Biochemist: How does a small helical binder cover exposed hydrophobic side chains while accommodating the charged and polar groups around them? That is the problem on this response regulator receiver protein from Spirosoma.

The target sequence is MNYDRYNLLVVDNNPYVAGILAKTLESDFNITVVDNGQDAARLLVRGDRFDCILTELELPQFNGLDITKLVRTNRLLRHTPIVVLSSATDSNTRIDCLEQGVDHFISKPFNPLEVKARLRAVLRRAAIPINDDRERFASSTKRSALHPLQQLKSRILSILL

The starting minibinder is SEEEEKKLEEQEEFLKWFEEKYEQLLKYKKENGEESSEELDELIEEMKEHYELIKEIFKKRRQ

Predicted starting complex, target first:
């Protein structure tokens, strides 16, 4: 189990794009890939925690802006960095994304190493610590030592399964 | 319209799943009242807000 990497959610219905991103980013990220917005919504409502979300904008039924709105209305998740990766690159679309709470926009076609560098910069600027508390828990036989309230939240969120 | 009916079924299944989890959360609060906290109440309210938001999203996509 590797707790020294950021947790990244990738939402993209193009399996070629998802495959390239997973391969390129696996050295720095624990990656979860879903191919539609509804499955992304299930993970987020279930209480799965991610340090960053990388999502396509144009998804059927539950698109990247719907994911953004869901995240921003969640008091536990609302500060999660959201990066859009999409070929929908006109100025009005980008402005709308940023106004609705998207943190960054990366145009397709993309360089996978540039995406990696931008994600690392986003996480560095947001001051998100890489697995510091989780690393301490991973080296211990007890995983419940931190906060009684965090344990209660984790227990409550597991009920949502 | 057959694909639209399948979309509606998938949306209804997701909302039903959400309703069941929300009811389980309310039951947890009722059974654990002394262990209740401000954070549990906030989680319950957030779940309700998420449910209403998802319903709105699905309604827009059906049109």
């Amino acid at each position: 189990m590797n707790y020294d990497r950021y947790n990244l959610l990738v939402v993209d219905n193009n399996p070629y794009v998802a495959g390239i991103l997973a391969k390129t980013l696996e050295s720095d990220f624990n990656i979860t890939v879903v191919d539609n917005g509804q499955d992304a919504a299930r993970l987020l409502v279930r209480g799965d925690r991610f340090d960053c979300i990388l999502t396509e904008l144009e998804l059927p039924q539950f698109n990247g802006l719907d994911i953004t709105k869901l995240v921003r209305t969640n008091r536990l998740l609302r500060h999660t960095p959201i990066v859009v990766l999409s070929s929908a690159t006109d100025s009005n679309t980008r402005i709308d994304c940023l106004e609705q709470g998207v943190d960054h926009f990366i145009s397709k076609p993309f360089n996978p190493l540039e995406v990696k560098a931008r994600l690392r910069a986003v996480l560095r600027r947001a001051a998100i610590p890489i697995n510091d508390d989780r690393e301490r828990f991973a080296s211990s036989t007890k995983r419940s030592a931190l906060h009684p309230l965090q344990q209660l939240k984790s227990r409550i969120l597991s009920i949502l399964l | 319209s057959e694909e639209e009916e399948k979309k509606l079924e998938e949306q209804e299944e997701f909302l039903k799943w959400f309703e069941e989890k929300y009811e389980q959360l309310l039951k947890y609060k009722k059974e654990n009242g002394e262990e209740s906290s401000e954070e549990l109440d906030e989680l319950i309210e957030e779940m309700k807000e998420h449910y209403e938001l998802i319903k709105e999203i699905f309604k827009k996509r059906r049109q």

Structural biologist: Every structure and binding effect here is computed, not measured. The binder's first helix starts out along the target's Gln61, Arg42, Val45 and Ile156. Its second passes the target's Arg75, Leu70, Asp66 and Phe62.

Biochemist: The opening round is E46D + R61K. True or false: this variant would outperform the starting design.

Structural biologist: True, by a wide predicted margin. The binder's shorter Asp46 keeps the hydrogen bond to the backbone of target Arg75, and adds packing and a salt bridge with that residue. Binder Lys61, also on the second helix, still pairs with target Asp66 but loses a backbone hydrogen bond to target Gln61. The new charge pair may explain the gain, though neither substitution is tested alone. Both carry forward.

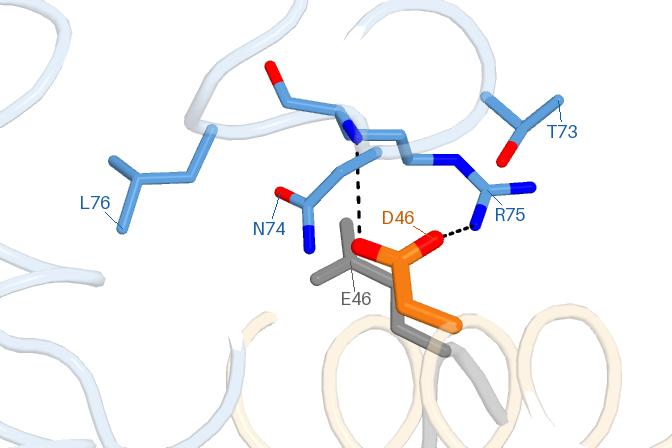
E46D beside target Thr73, Asn74, Arg75 and Leu76, with the old side chain gray, the new one orange and target residues blue. Here and below, any dashes link polar atoms that lie close in one sampled model; the text follows the consensus of the predictions, so the two can differ.

Biochemist: Judge K7H + F18Y: does binding drop?

Structural biologist: Yes, predicted binding drops sharply. On the first helix, Lys7 rests against target Gln61 and Phe18 against target Val45. The variant has no reliable placement, so I can't describe new contacts. A hydroxyl near valine could be costly, but either substitution may be responsible.

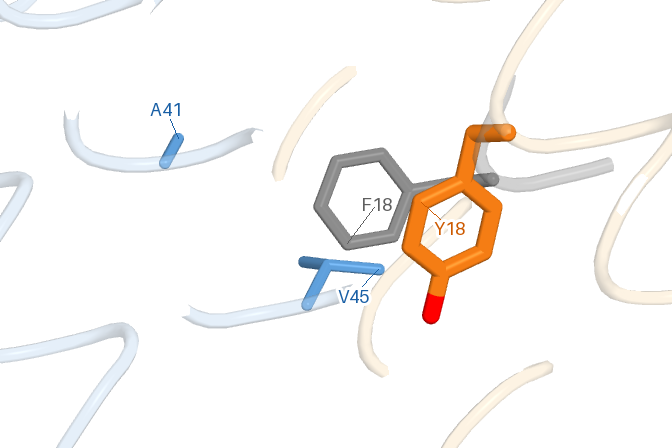
F18Y with target Ala41 and Val45.

Biochemist: How would Q11S change engagement with the target?

Structural biologist: It greatly weakens predicted engagement. The binder's Gln11, on the first helix, hydrogen-bonds to target Gln61. Serine is probably too short to do the same, although the variant's position is too uncertain to confirm that.

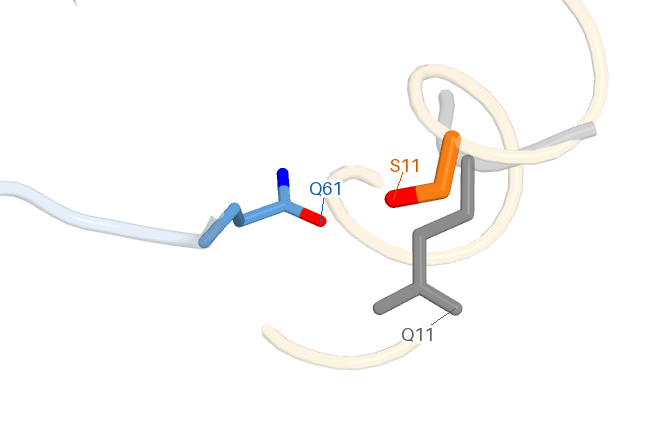
Q11S, laid onto the earlier design's pose, with target Gln61.

Biochemist: Is W17Q a stronger binder than the best design so far?

Structural biologist: No, it is predicted to be much weaker. Trp17, midway along the first helix, lies across the target's Arg42, Val45 and Arg46. With glutamine, no dependable complex emerges. I infer that a flexible amide can't replace a broad ring against valine and the arginines' hydrocarbon stems.

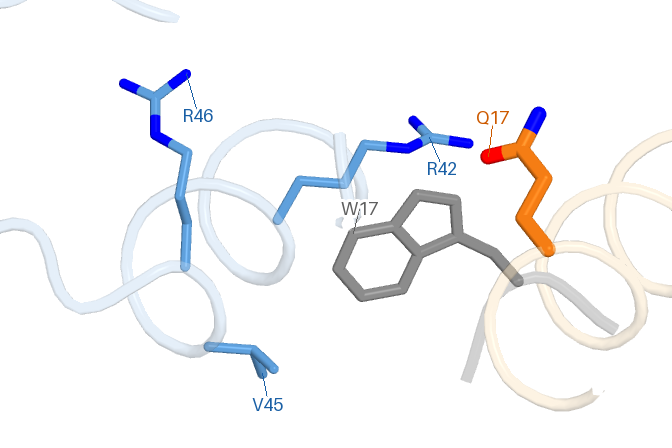
W17Q with target Arg42, Val45 and Arg46.

Biochemist: True or false: E45Q would outperform the best design so far.

Structural biologist: False, the two roughly tie in the predictions. Position 45 on the binder's second helix only grazes target Arg75 as either acid or amide, so its charge seems to matter little. Glutamate stays.

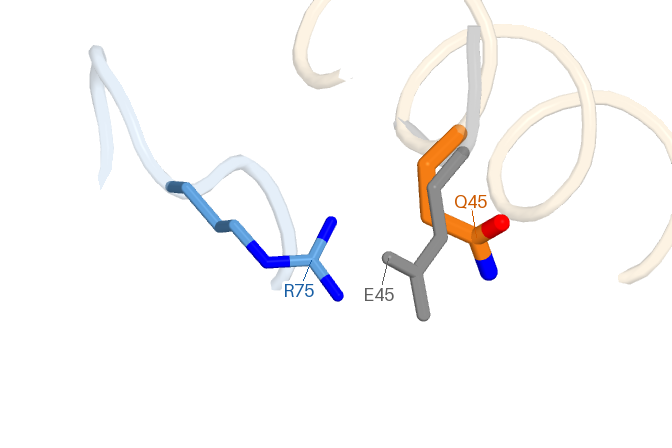
E45Q with target Arg75.

Biochemist: Does binding drop with K21Y + E42A + H50F?

Structural biologist: Yes, it is expected to drop. Binder Tyr21 reaches target Arg46, while Ala42 gives up most of the glutamate's contact with target Arg75. Binder Phe50 keeps the histidine's packing on target Val45, Leu70 and Asn74 and adds Leu77, but cannot make its hydrogen bond to Asn74. Those losses may outweigh the added packing, though I can't single out one substitution.

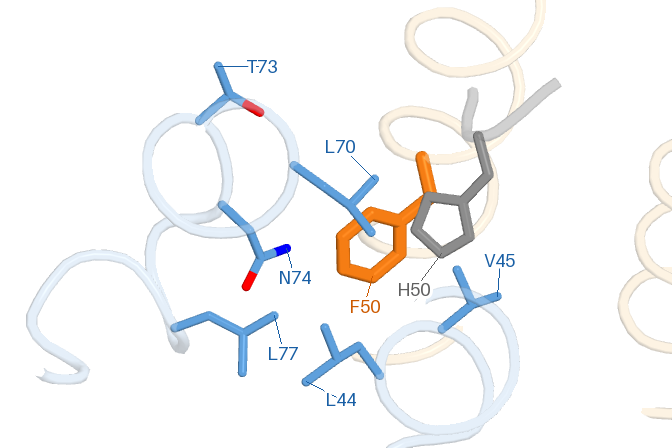
H50F with target Leu44, Val45, Leu70, Thr73, Asn74 and Leu77.

Biochemist: What would K21A alone do to engagement?

Structural biologist: It strengthens predicted engagement. Lys21, on the first helix, merely brushes target Leu160, whereas alanine sits against target Leu157. The binder's Trp17, Leu25 and Tyr28 also gain contacts with target Leu160, Leu157 and Leu152, respectively. Removing a long, charged side chain plausibly lets the helix settle onto these leucines. Ala21 joins the best design so far.

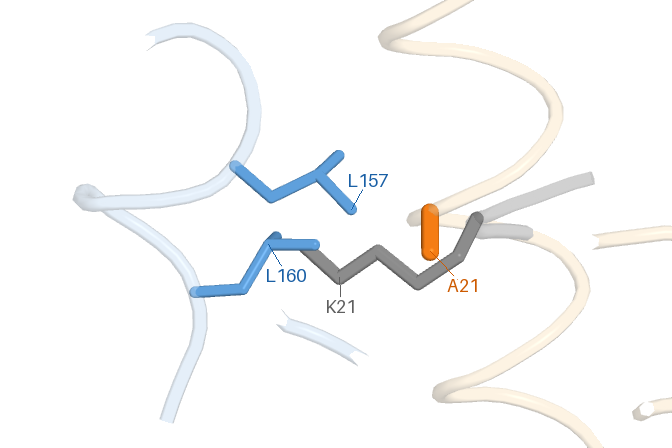
K21A with target Leu157 and Leu160.

Biochemist: Is W17F + E42N + L43E a stronger binder?

Structural biologist: Yes, stronger by prediction. Binder Phe17 keeps contact with target Arg42, Val45 and Leu160, exchanging Arg46 for Leu161. On the second helix, Asn42 replaces a salt bridge to target Arg75 with hydrogen bonds and packing. Glu43 gives up the leucine's contacts with target Leu149 and Leu152, but forms a salt bridge with Lys153 and a hydrogen bond to Asn74. Polar groups seem to suit this edge of the site. The credit belongs to the set, and all three are kept.

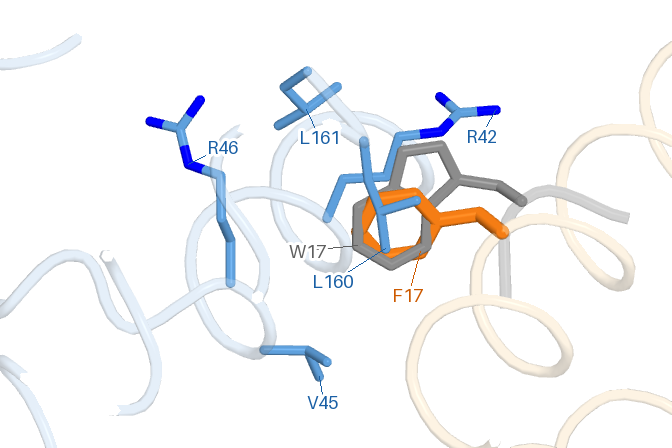
W17F with target Arg42, Val45, Arg46, Leu160 and Leu161.

Biochemist: True or false: E45M would improve on that design.

Structural biologist: False, the predictions put them about level. The binder's Glu45 now forms a salt bridge with target Arg75, which methionine only skims. That bridge appears dispensable, perhaps because binder Asp46 also pairs with the arginine. Glu45 remains.

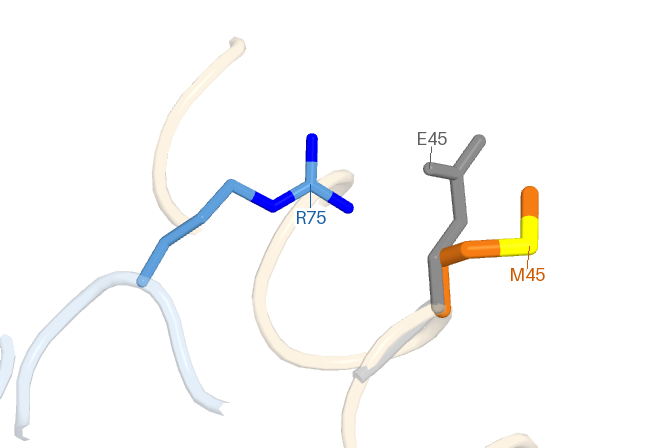
E45M with target Arg75.

Biochemist: Judge E20R + E43K + M47F: does binding drop?

Structural biologist: Yes, steeply in the prediction, and the binder has no trustworthy placement. Its Glu20 hardly contacts target Leu160, but Glu43 pairs with target Lys153 and Met47 rests on target Val45. Lysine at 43 could turn attraction into repulsion, and a rigid ring at 47 might fit poorly. Neither explanation is isolated.

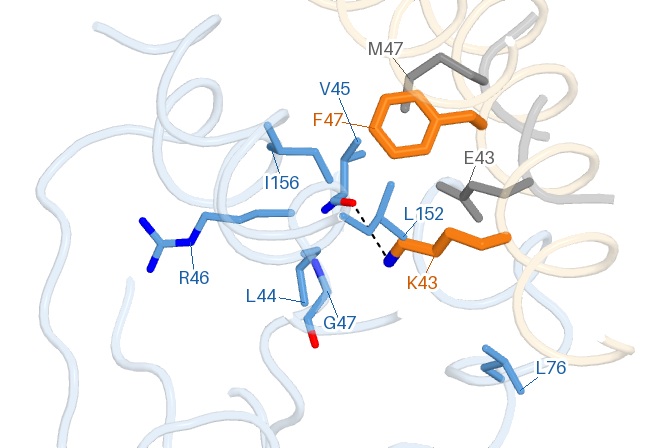
E43K and M47F with target Leu44, Val45, Arg46, Gly47, Leu76, Leu152 and Ile156.

Biochemist: How would E39D + E45Y affect engagement?

Structural biologist: Predicted engagement is essentially unchanged. Either acid at binder position 39 just grazes target Leu149, and Tyr45 trades the salt bridge to target Arg75 for a glancing contact. Both second-helix positions look peripheral, and neither substitution is kept.

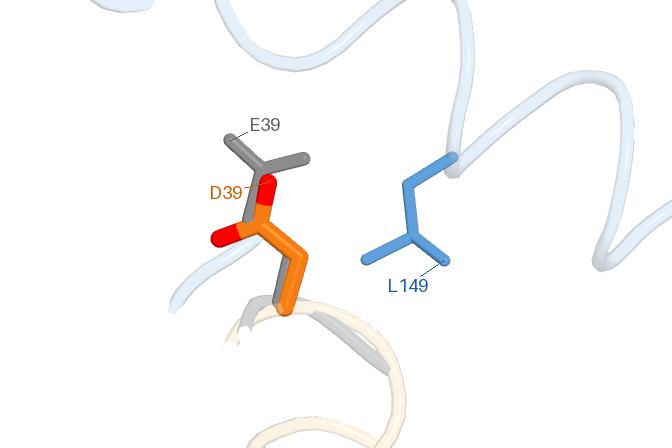
E39D with target Leu149.

Biochemist: Does F17H + M47W + K61Y make a stronger binder?

Structural biologist: No, a far weaker one is predicted. Binder His17 retains only target Leu160, losing Arg42, Val45 and Leu161. Trp47 keeps target Val45 and adds Ile156. Tyr61 packs against target Gln61 and Phe62 and hydrogen-bonds to Asn63 and Asp66, but cannot replace the lysine's salt bridge. The binder's Phe14 and Ala21 lose contacts too, so the additions may come at the expense of the first helix's fit.

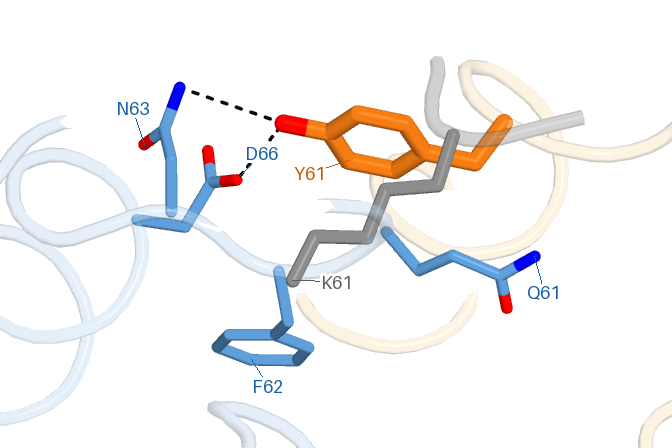
K61Y with target Gln61, Phe62, Asn63 and Asp66, the old binder laid onto the new pose.

Biochemist: True or false: L40V would beat the best design so far.

Structural biologist: False, it is a computed tie. Leu40, early in the second helix, lightly touches target Leu149, and valine brushes both that and Leu152. Binder Leu25 loses contact with target Ile156 and Leu157 at no evident cost, which the contacts don't explain. Leu40 stays.

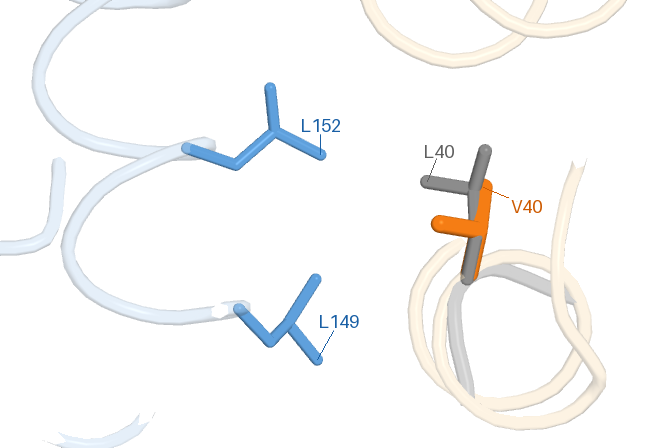
L40V with target Leu149 and Leu152.

Biochemist: Would binding drop with F17Y + L25M + L40I?

Structural biologist: Yes, the predicted drop is large. Binder Tyr17 keeps only target Arg42. Met25 lies against target Leu149 and Lys153 instead of Ile156 and Leu157, while Ile40 stays marginal. Binder Tyr28 also leaves target Leu152 and Ile156. This suggests that the first helix shifts out of its earlier seat, without showing which substitution moves it.

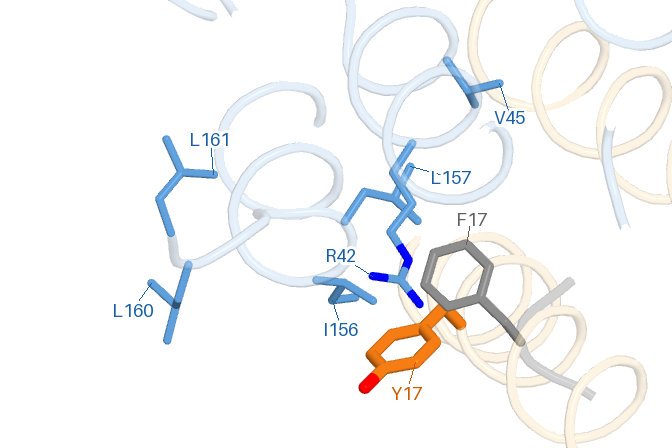
F17Y with target Arg42, Val45, Ile156, Leu157, Leu160 and Leu161.

Biochemist: How would F17Y + E45M alter engagement?

Structural biologist: It weakens modelled engagement. Binder Tyr17 hydrogen-bonds to the backbone of target Leu157 and packs among Arg42, Leu157, Leu160 and Leu161, but again loses Val45. Met45 forfeits the bridge to target Arg75. Since E45M alone is neutral, tyrosine is the likely cause. Accommodating its hydroxyl may draw the ring away from the valine.

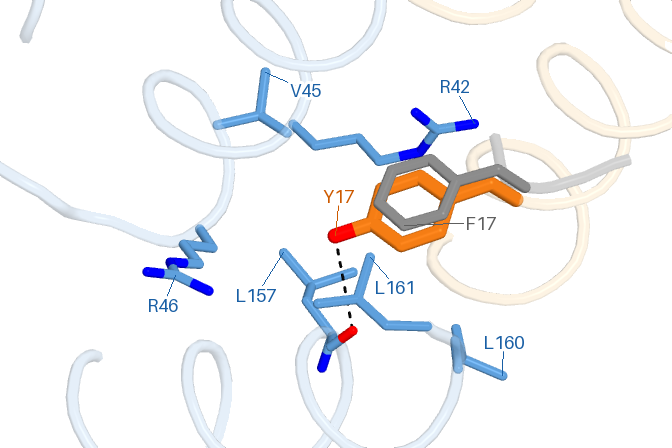
F17Y with target Arg42, Val45, Arg46, Leu157, Leu160 and Leu161.

Biochemist: Is L25M + H50N stronger than the best design so far?

Structural biologist: No, about equivalent by prediction, so it isn't adopted. Binder Met25 keeps target Leu157 and swaps Ile156 for Lys153. Asn50 packs less widely than histidine but preserves the contact with target Leu70 and the hydrogen bond to Asn74. That bond may matter more than the ring, consistent with the earlier decline in the variant containing Phe50.

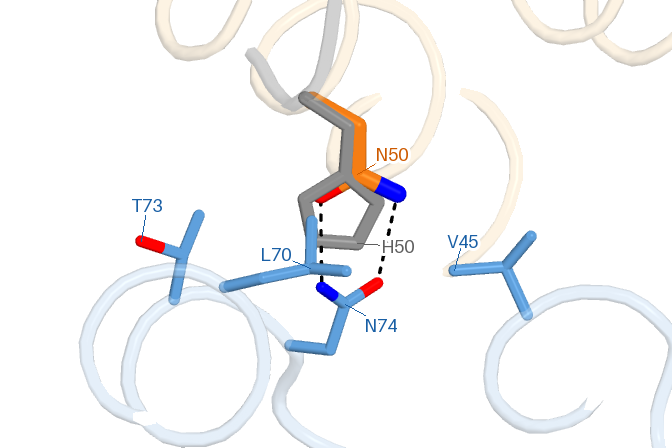
H50N with target Val45, Leu70, Thr73 and Asn74.

Biochemist: True or false: E13I + F17L + Y28F would outperform the best design so far.

Structural biologist: False, it is predicted to fall far short. Binder Ile13 loses the glutamate's faint contact with target Arg42, Leu17 retains only target Leu160, and Phe28 keeps target Leu152 while exchanging Ile156 for Pro148. The binder's Lys7 and Glu10 also lose target Gln61. Hydrophobicity alone may be insufficient at 17, though all three substitutions could contribute.

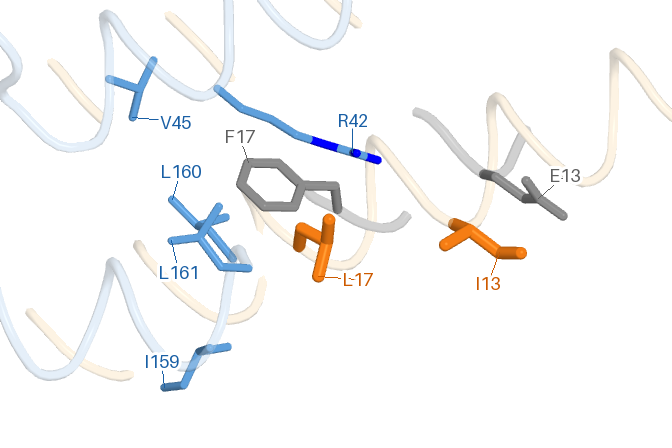
F17L and E13I with target Arg42, Val45, Ile159, Leu160 and Leu161.

Biochemist: Which design comes out best overall?

Structural biologist: The one combining W17F + K21A + E42N + L43E + E46D + R61K. It is predicted to bind far better than the start, with a confidently modelled interface.

Its sequence is SEEEEKKLEEQEEFLKFFEEAYEQLLKYKKENGEESSEELDNEIEDMKEHYELIKEIFKKKRQ

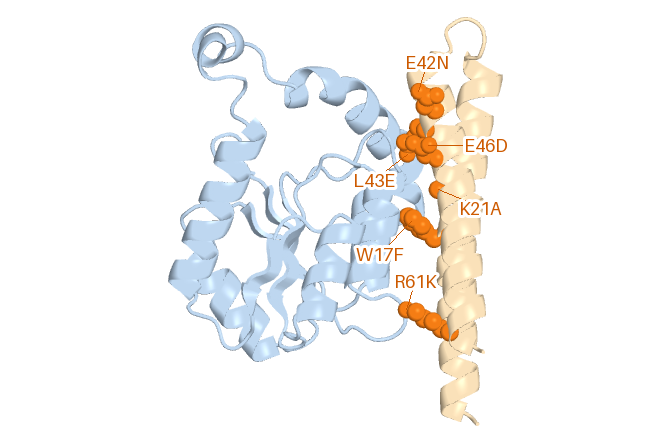
The final complex, target pale blue and binder pale orange, with side chains that differ from the start as orange spheres.

Biochemist: So what does this target want from a binder?

Structural biologist: On the first helix, the predictions favor phenylalanine or tryptophan at 17 over target Arg42 and Val45, a small alanine at 21 against Leu157, and glutamine at 11 reaching Gln61. The binder's Phe14, Phe18, Leu25 and Tyr28 extend the packing, while its Ile54, Ile57 and Phe58 cover target Phe62, though their individual contributions are untested.

On the second helix, they favor polar partners: Asn42 and Asp46 for target Arg75, Glu43 for Lys153, histidine or asparagine at 50 for Asn74, and Lys61 for Asp66. That evidence comes from combined substitutions. Binder positions 39, 40 and 45 look tolerant.

The predictions argue against shortening binder Gln11 or putting glutamine or tyrosine at 17. Less certainly, they disfavor histidine or leucine there, aromatic rings at 47 and a positive charge at 43. Added contacts are not expected to help if the first helix loses its fit in exchange.